Our target was a YlxR domain-containing protein from Pseudomonadota, possibly just one domain of it. Its site combined strands and proline-bearing loops with a neighbouring helical face, and the binder was a 72-residue helical minibinder.

The target sequence: MIAQGGTDGESAETGPDLDRGPGRGREPVRTCIVTRKAQSPSAMIRFVLGPGATVVPDLRARLPGRGAWVTATRATIEAAVKRRAFNRAFKSNEAKVPPDLADQVAEGLRTDLRQALAMANKAGCVVTGFGKVESAILGAVGVAAVIHASDAAPDGRRKLAAALRRRYGDAISVIPVVDDLSNTELDMALGRDHVIHAALIAGAGTTGYLARWRRFRTFEGMASASEEDAPLAAGATAFDSHDDELT

The starting binder: MSDLEAWKERLEEYADDLDQWDFLYLQYVLEGIAKDYDASSAGRSEAARRRLRAEFDRWLDRFIRYFAEDER

This is the structural model for those sequences.
Amino acid sequence: MIAQGGTDGESAETGPDLDRGPGRGREPVRTCIVTRKAQSPSAMIRFVLGPGATVVPDLRARLPGRGAWVTATRATIEAAVKRRAFNRAFKSNEAKVPPDLADQVAEGLRTDLRQALAMANKAGCVVTGFGKVESAILGAVGVAAVIHASDAAPDGRRKLAAALRRRYGDAISVIPVVDDLSNTELDMALGRDHVIHAALIAGAGTTGYLARWRRFRTFEGMASASEEDAPLAAGATAFDSHDDELT
Amino acid sequence: MSDLEAWKERLEEYADDLDQWDFLYLQYVLEGIAKDYDASSAGRSEAARRRLRAEFDRWLDRFIRYFAEDER
Repeated sequence: MIAQGGTDGESAETGPDLDRGPGRGREPVRTCIVTRKAQSPSAMIRFVLGPGATVVPDLRARLPGRGAWVTATRATIEAAVKRRAFNRAFKSNEAKVPPDLADQVAEGLRTDLRQALAMANKAGCVVTGFGKVESAILGAVGVAAVIHASDAAPDGRRKLAAALRRRYGDAISVIPVVDDLSNTELDMALGRDHVIHAALIAGAGTTGYLARWRRFRTFEGMASASEEDAPLAAGATAFDSHDDELT
Repeated sequence: MSDLEAWKERLEEYADDLDQWDFLYLQYVLEGIAKDYDASSAGRSEAARRRLRAEFDRWLDRFIRYFAEDER
């Protein structure tokens, strides 16, 4: 049987801007269709043509079809939409690019964050309630992160910040303070009522949650203003700032 | 039944074949596609809606087969 894609030859479907499909092996470096810079796939978001030739974000790099890769920031995805980069990469005037694609990515990352919190809770990594959070901060083991509902009143936040300063002193900057999810979202993720404050205890569930939280913050342009800018002990390279910042 | 509801029901048939994260993410993706489809749907016929449903079913089947086989 002759495959339909084979009749157009090698140029139409195999352009240099697309991968060869979702993969589970070694992650090669990928080139962003907007910036033209090669980056680790972990700093990027894959996009495929879904049903109706609609451009669809593929946050876990698992969706079928050939994919285009874009640096994982709101600004770069908005640039891809504005510049029609997906239509060029897919070599298709039929490709339908949602005008709110960056918002779709943001919501997908936010959904992933909520699900990661639920998993951390199932693994026993989540403590809820102001008093229990304060006790966990001041306890012998301490906490790996603190969570406030995005709509939390300032008084509780200030008191827990004081507890963090008392416990960690100058090392407080290495304790993430997560405030992206509303009370309603926290209640849903944790299966509880009136969750305003929570803490994360060290463990694999917390590690998974914080990874998704950092991806979300980087996407929205917020992570660079926090503990990721703290002096790194070693090994971390200033990412490709040498090129894009000069141009 | 709306096309979105029919597509969600189709995805549910694979719920046991997907982990919870993939299932919820695909559900989110489906909602995005449906939203864009509705925004561009002036003049869309019954035949066009049926074709899109068939495209979604084939796309989902490819996803299941590709990753289910790799997971083994």

Every structure and binding effect here was a computed estimate, and none was measured. At the outset, binder helix 2 lay against the target from V56 to R62 and from Q104 to M119, while helix 3 covered target P22, P51 and P64. Each mutant was built on the best design so far, which I'll call the reference.

We began with Y25N/Y28W, in helix 2. Y25 had hydrogen-bonded to the backbone of target P57 and L59, and Y28 to that of Q104. With these mutations, predicted engagement was enhanced, and this became the reference. N25 rested against target R60, and W28 against P57, L59 and G108. The broader ring may have repaid the lost hydrogen bonds by burying nonpolar surface, though neither mutation was tested alone.

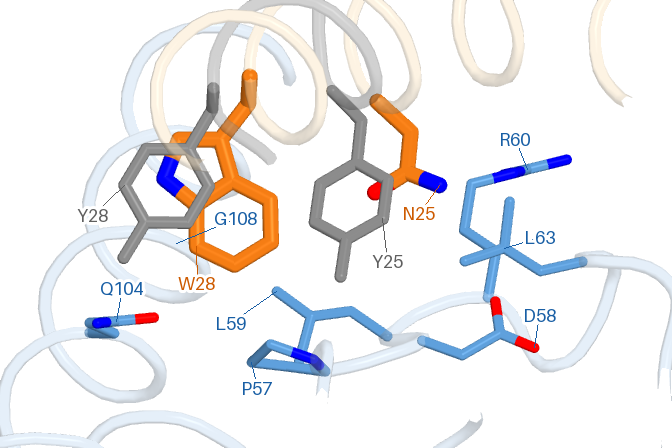
Y25N and Y28W, with old side chains gray, new ones orange, and target residues, including P57, L59, R60 and Q104, blue. Dashes in these pictures mark polar contacts in a single prediction; the description keeps to bonds found in a majority of the models.

In D19W/E55Q, loop residue D19 had only grazed target R60, while E55, in helix 3, had hydrogen-bonded to the backbone of target G52. Modelled binding was judged worse than the reference's. The mutant could not be placed on the target reliably, so no contacts explained the loss.

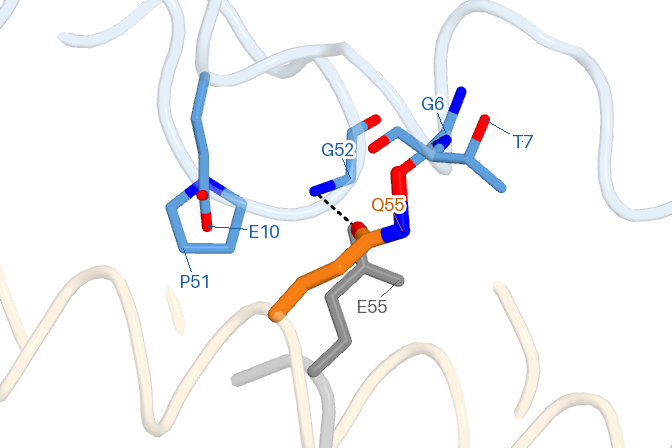
E55Q, with target P51 and G52.

Q20F/W21D changed helix 2, where Q20 had touched target M119 and W21 had spread across R60, Q115, A116, M119 and R212. Predicted affinity decreased. F20 found no lasting partner, D21 hardly reached R60, and binder D22 lost its salt bridge to that arginine. Aspartate was probably too short to replace the ring's contacts.

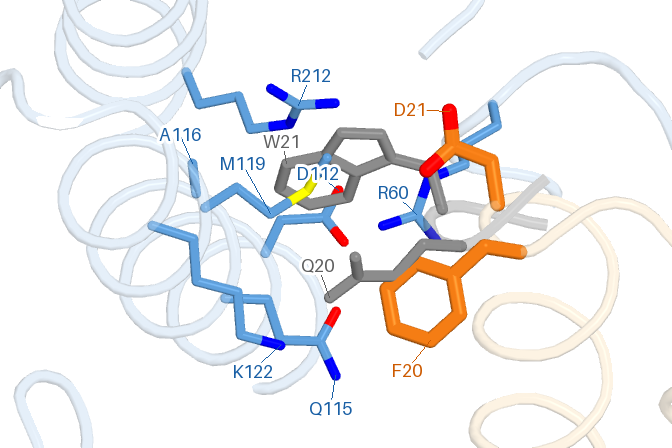
Q20F and W21D, with target R60, M119 and R212.

W21E/F56Y/Y66F replaced the same tryptophan, along with helix 3's F56, which lay on target P51, and Y66, which lay on P22 and P64. This made the binder far stickier in the prediction, and all three mutations were carried forward. E21 formed salt bridges with target R60 and R212 while still touching M119, and both aromatics kept their prolines. Glutamate, one carbon longer than aspartate, plausibly brought its charge within reach of both arginines, although the aromatic swaps may have contributed.

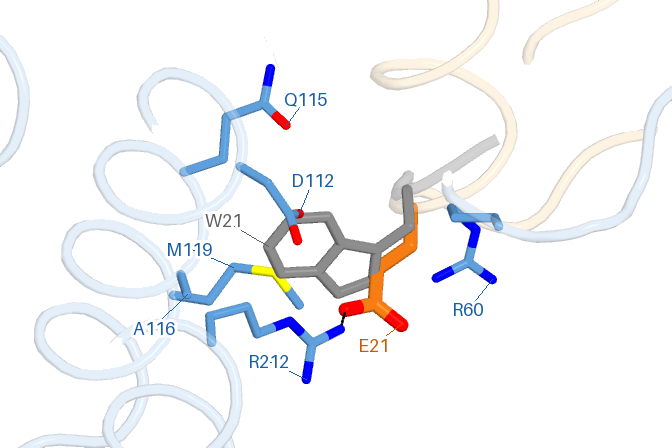
W21E, with target R60, M119 and R212.

Next came D22Y/L24N/F66V. D22 had paired with target R60 and R62, L24 had leaned on Q115, and F66 had covered P22 and P64. The mutant was expected to bind far less tightly. Y22 touched R62 without either salt bridge, N24 only brushed Q115, and V66 retained just P64. Losing charge pairing and packing together was the likely cost.

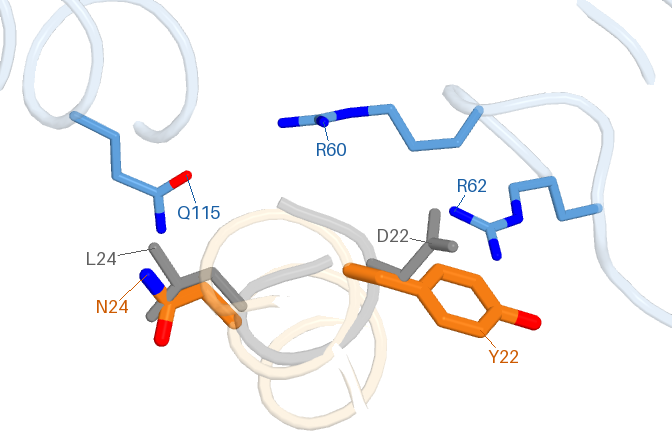
D22Y and L24N, with target R60, R62 and Q115.

D19N/W59F altered the loop aspartate near target R60 and the helix 3 tryptophan lying over target G50 and P51. Computed engagement was severely impaired. F59 kept both partners and N19 had none, but binder E21 slipped off target M119 and D22 lost its bridge to R60. Either mutation may have unsettled that acidic stretch indirectly.

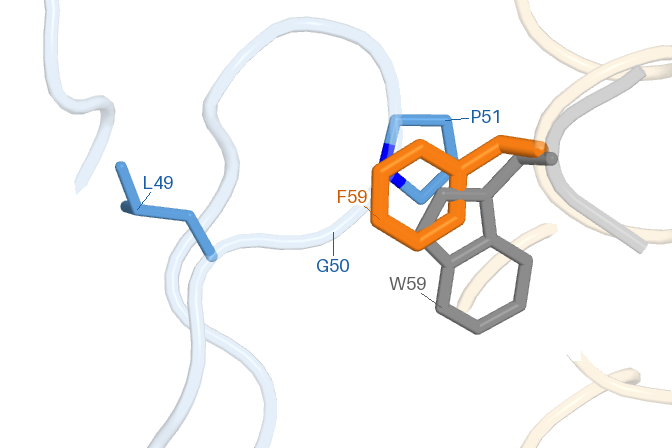
W59F, with target L49, G50 and P51.

D19I/L24F replaced that aspartate again, together with the leucine on target Q115. Predicted binding was judged far worse. F24 still met Q115 and I19 made no stable contact, while binder E21 lost M119 and its R212 bridge, and D22 its R60 bridge. The recurrence suggested that D19 helped position its acidic neighbours.

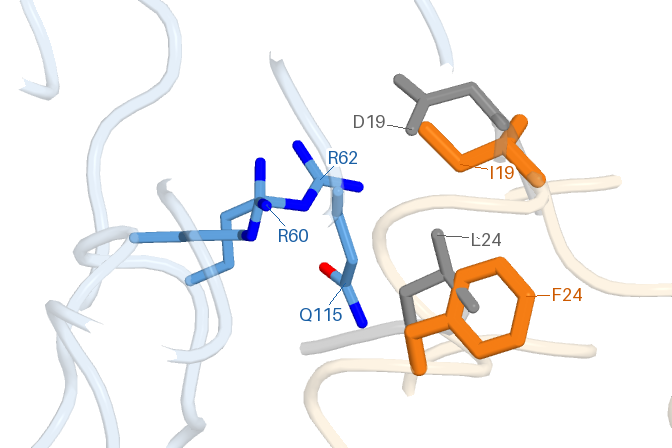
D19I and L24F, with target R60, R62 and Q115.

In Q20M/E21H/L24S, Q20 had skimmed target K122, E21 had bridged R60 and R212, and L24 had touched Q115. Computed affinity roughly matched the reference, which stayed. M20 settled on M119, H21 on A116, M119 and R212, and S24 on Q115. New packing apparently offset the missing salt bridges.

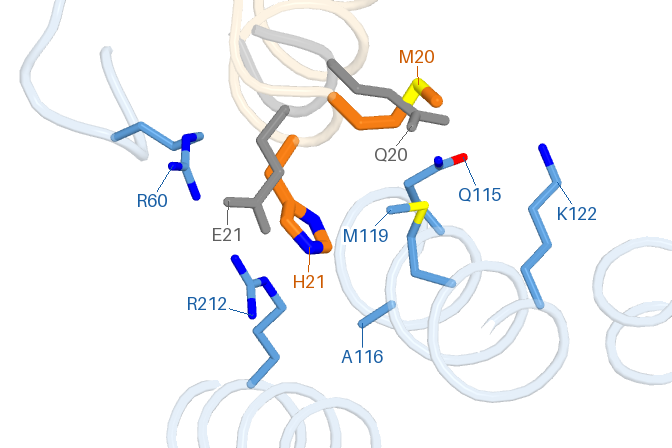
Q20M and E21H, with target R60, A116, M119 and R212.

Q20E/L24H/D70L revisited the positions by target K122 and Q115, adding D70, which barely reached target R62 from helix 3. The modelled binder came out about as sticky as before, and the mutations were dropped. E20 gained a salt bridge to K122, H24 kept Q115, and L70 remained marginal. A peripheral ion pair may have earned little in competition with water.

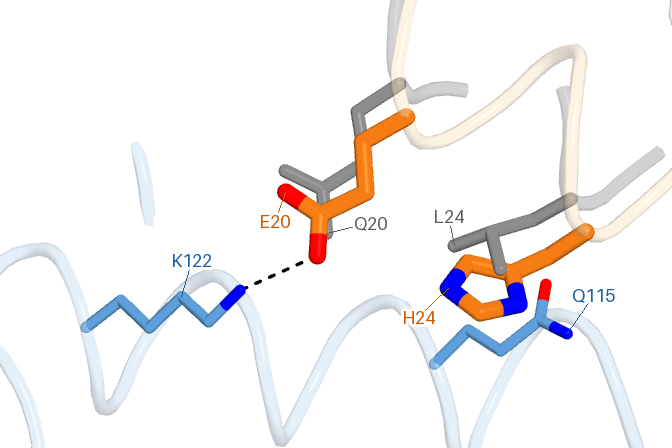
Q20E and L24H, with target Q115 and K122.

With L24K/K35V, the old leucine had sat on target Q115, and K35, further along helix 2, had formed a salt bridge with target D100. The binder was predicted to hold less tightly. K24 still touched Q115, but V35 had no steady partner. The lost bridge was a plausible cause, though lysine at 24 may also have hurt.

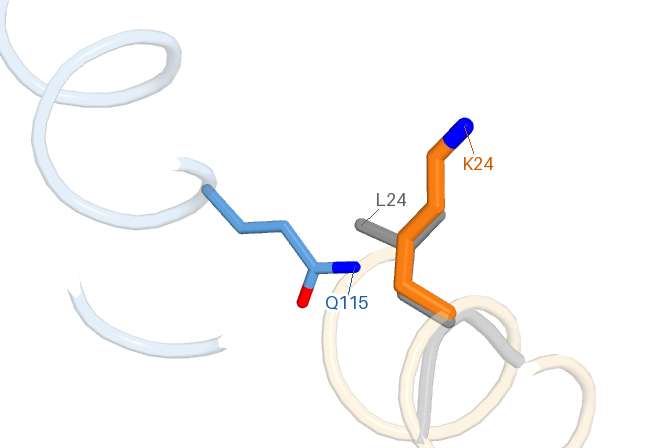
L24K, with target Q115.

Then came S40T/D70V. S40, in helix 2, had hydrogen-bonded to target K96, and D70 had lain at the fringe of R62. Expected engagement was essentially preserved, and the reference stood. T40 kept the hydrogen bond, presumably because it too carried a hydroxyl, while V70 gave up a contact that had been faint anyway.

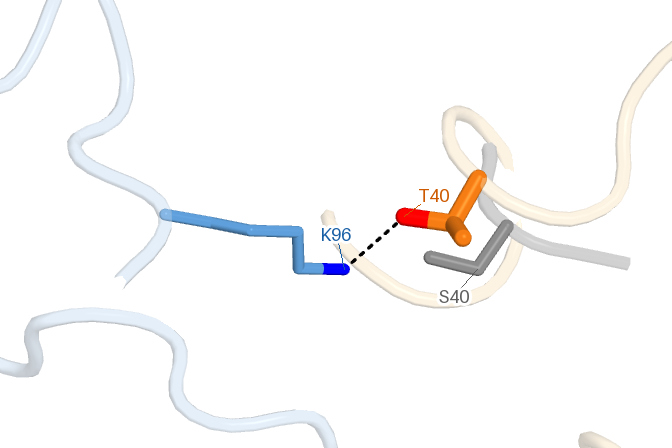
S40T, with target K96.

In G32L/F63A, the helix 2 glycine had made no consistent contact, whereas F63, in helix 3, had covered target L63 and P64. Modelled binding was judged better, giving a new reference. L32 reached target P57 and Q104, and A63 kept only P64, while binder V29 lost L63 and D22 its R60 bridge. Leucine probably filled vacant space and steadied the helix, but its share could not be separated from alanine's.

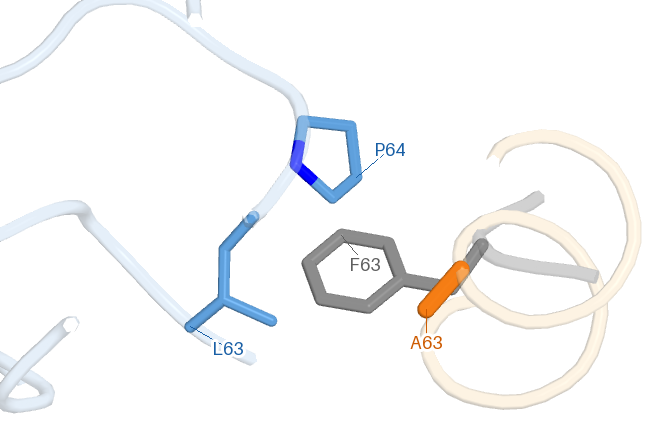
F63A, with target L63 and P64.

L24H/Y37F changed the leucine on target Q115 and a helix 2 tyrosine with no regular target partner. Predicted affinity stayed about level, so neither was kept. H24 met Q115, F37 remained uninvolved, and binder D22 regained its R60 bridge while losing packing against R62, perhaps an even trade.

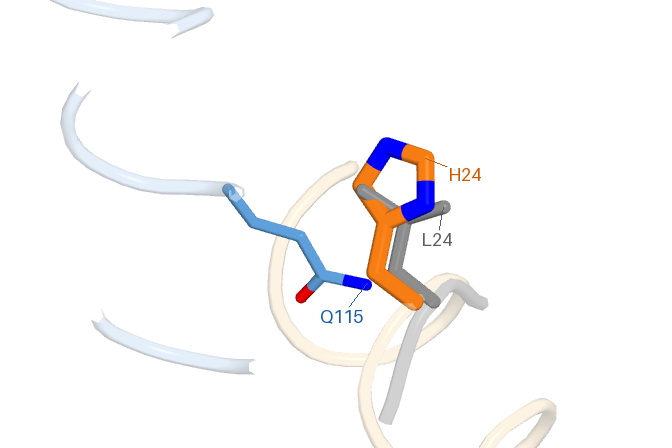
L24H, with target Q115.

E55D/I64L lay in helix 3, where E55 by now only brushed target P51 and G52, and I64 had no persistent target contact. The pair made the modelled binder stickier and entered the reference. D55 grazed P51, L64 stayed off the target, and D22 recovered its R60 bridge. Since that bridge had also returned in the previous mutant, the contacts did not fully explain the gain.

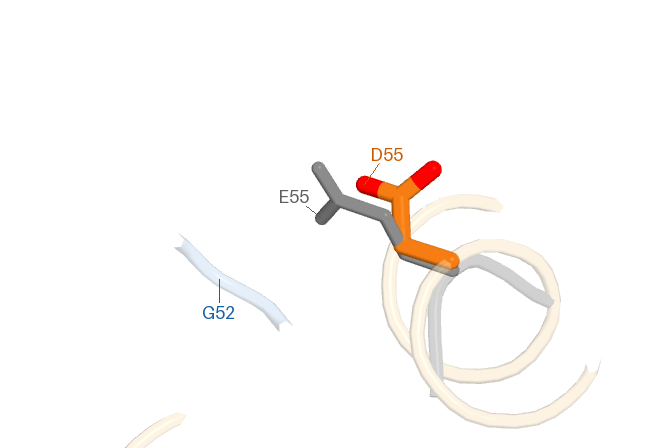
E55D, with target G52.

E21V/L24S removed the glutamate that met target R60, M119 and R212, and the leucine on Q115. The mutant was expected to bind less tightly. V21 retained only packing against R60, and S24 scarcely touched T111 and Q115. Because serine at 24 had been tolerated in another combination, the short, uncharged valine seemed the likelier cause.

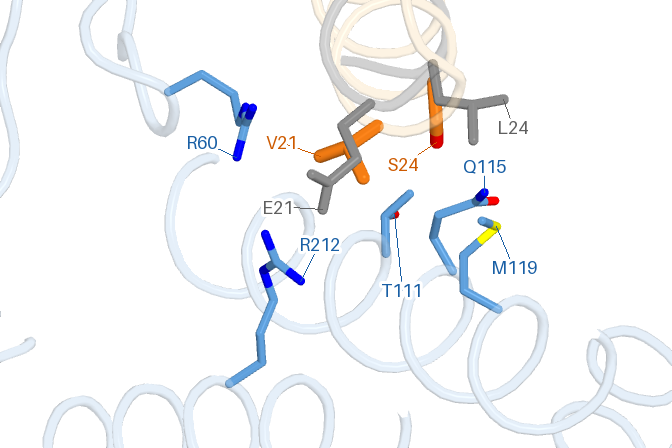
E21V and L24S, with target R60, Q115, M119 and R212.

The best design overall therefore carried W21E/Y25N/Y28W/G32L/E55D/F56Y/F63A/I64L/Y66F. It was predicted to bind far better than the start, with a confidently modelled interface.

Its sequence: MSDLEAWKERLEEYADDLDQEDFLNLQWVLELIAKDYDASSAGRSEAARRRLRADYDRWLDRALRFFAEDER

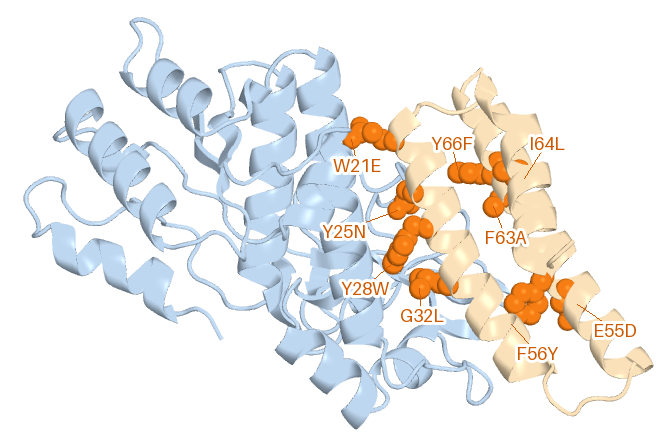
The final complex, with the target pale blue, the binder pale orange, and side chains that differ from the start as orange spheres.

So what did this target want? Mutations always came in groups, so these preferences were inferences. The predictions favored acidic binder residues facing target R60, R62 and R212: glutamate at 21 and aspartate at 22, with D19 retained beside them. They favored large nonpolar side chains at binder 28 and 32 around target P57, and aromatics at 56, 59, 66 and 67 over the loops bearing target P22, P51 and R62 to P64. Lysine at binder 35 suited target D100, and a hydroxyl at 40 suited K96.

Binder positions 20, 24 and 70 accepted several side chains, and histidine served at 21 when accompanied by extra packing. What the predictions discouraged were combinations that replaced D19, put a short side chain at 21, removed the charge at 22 or 35, or shrank the aromatics at 59 or 66.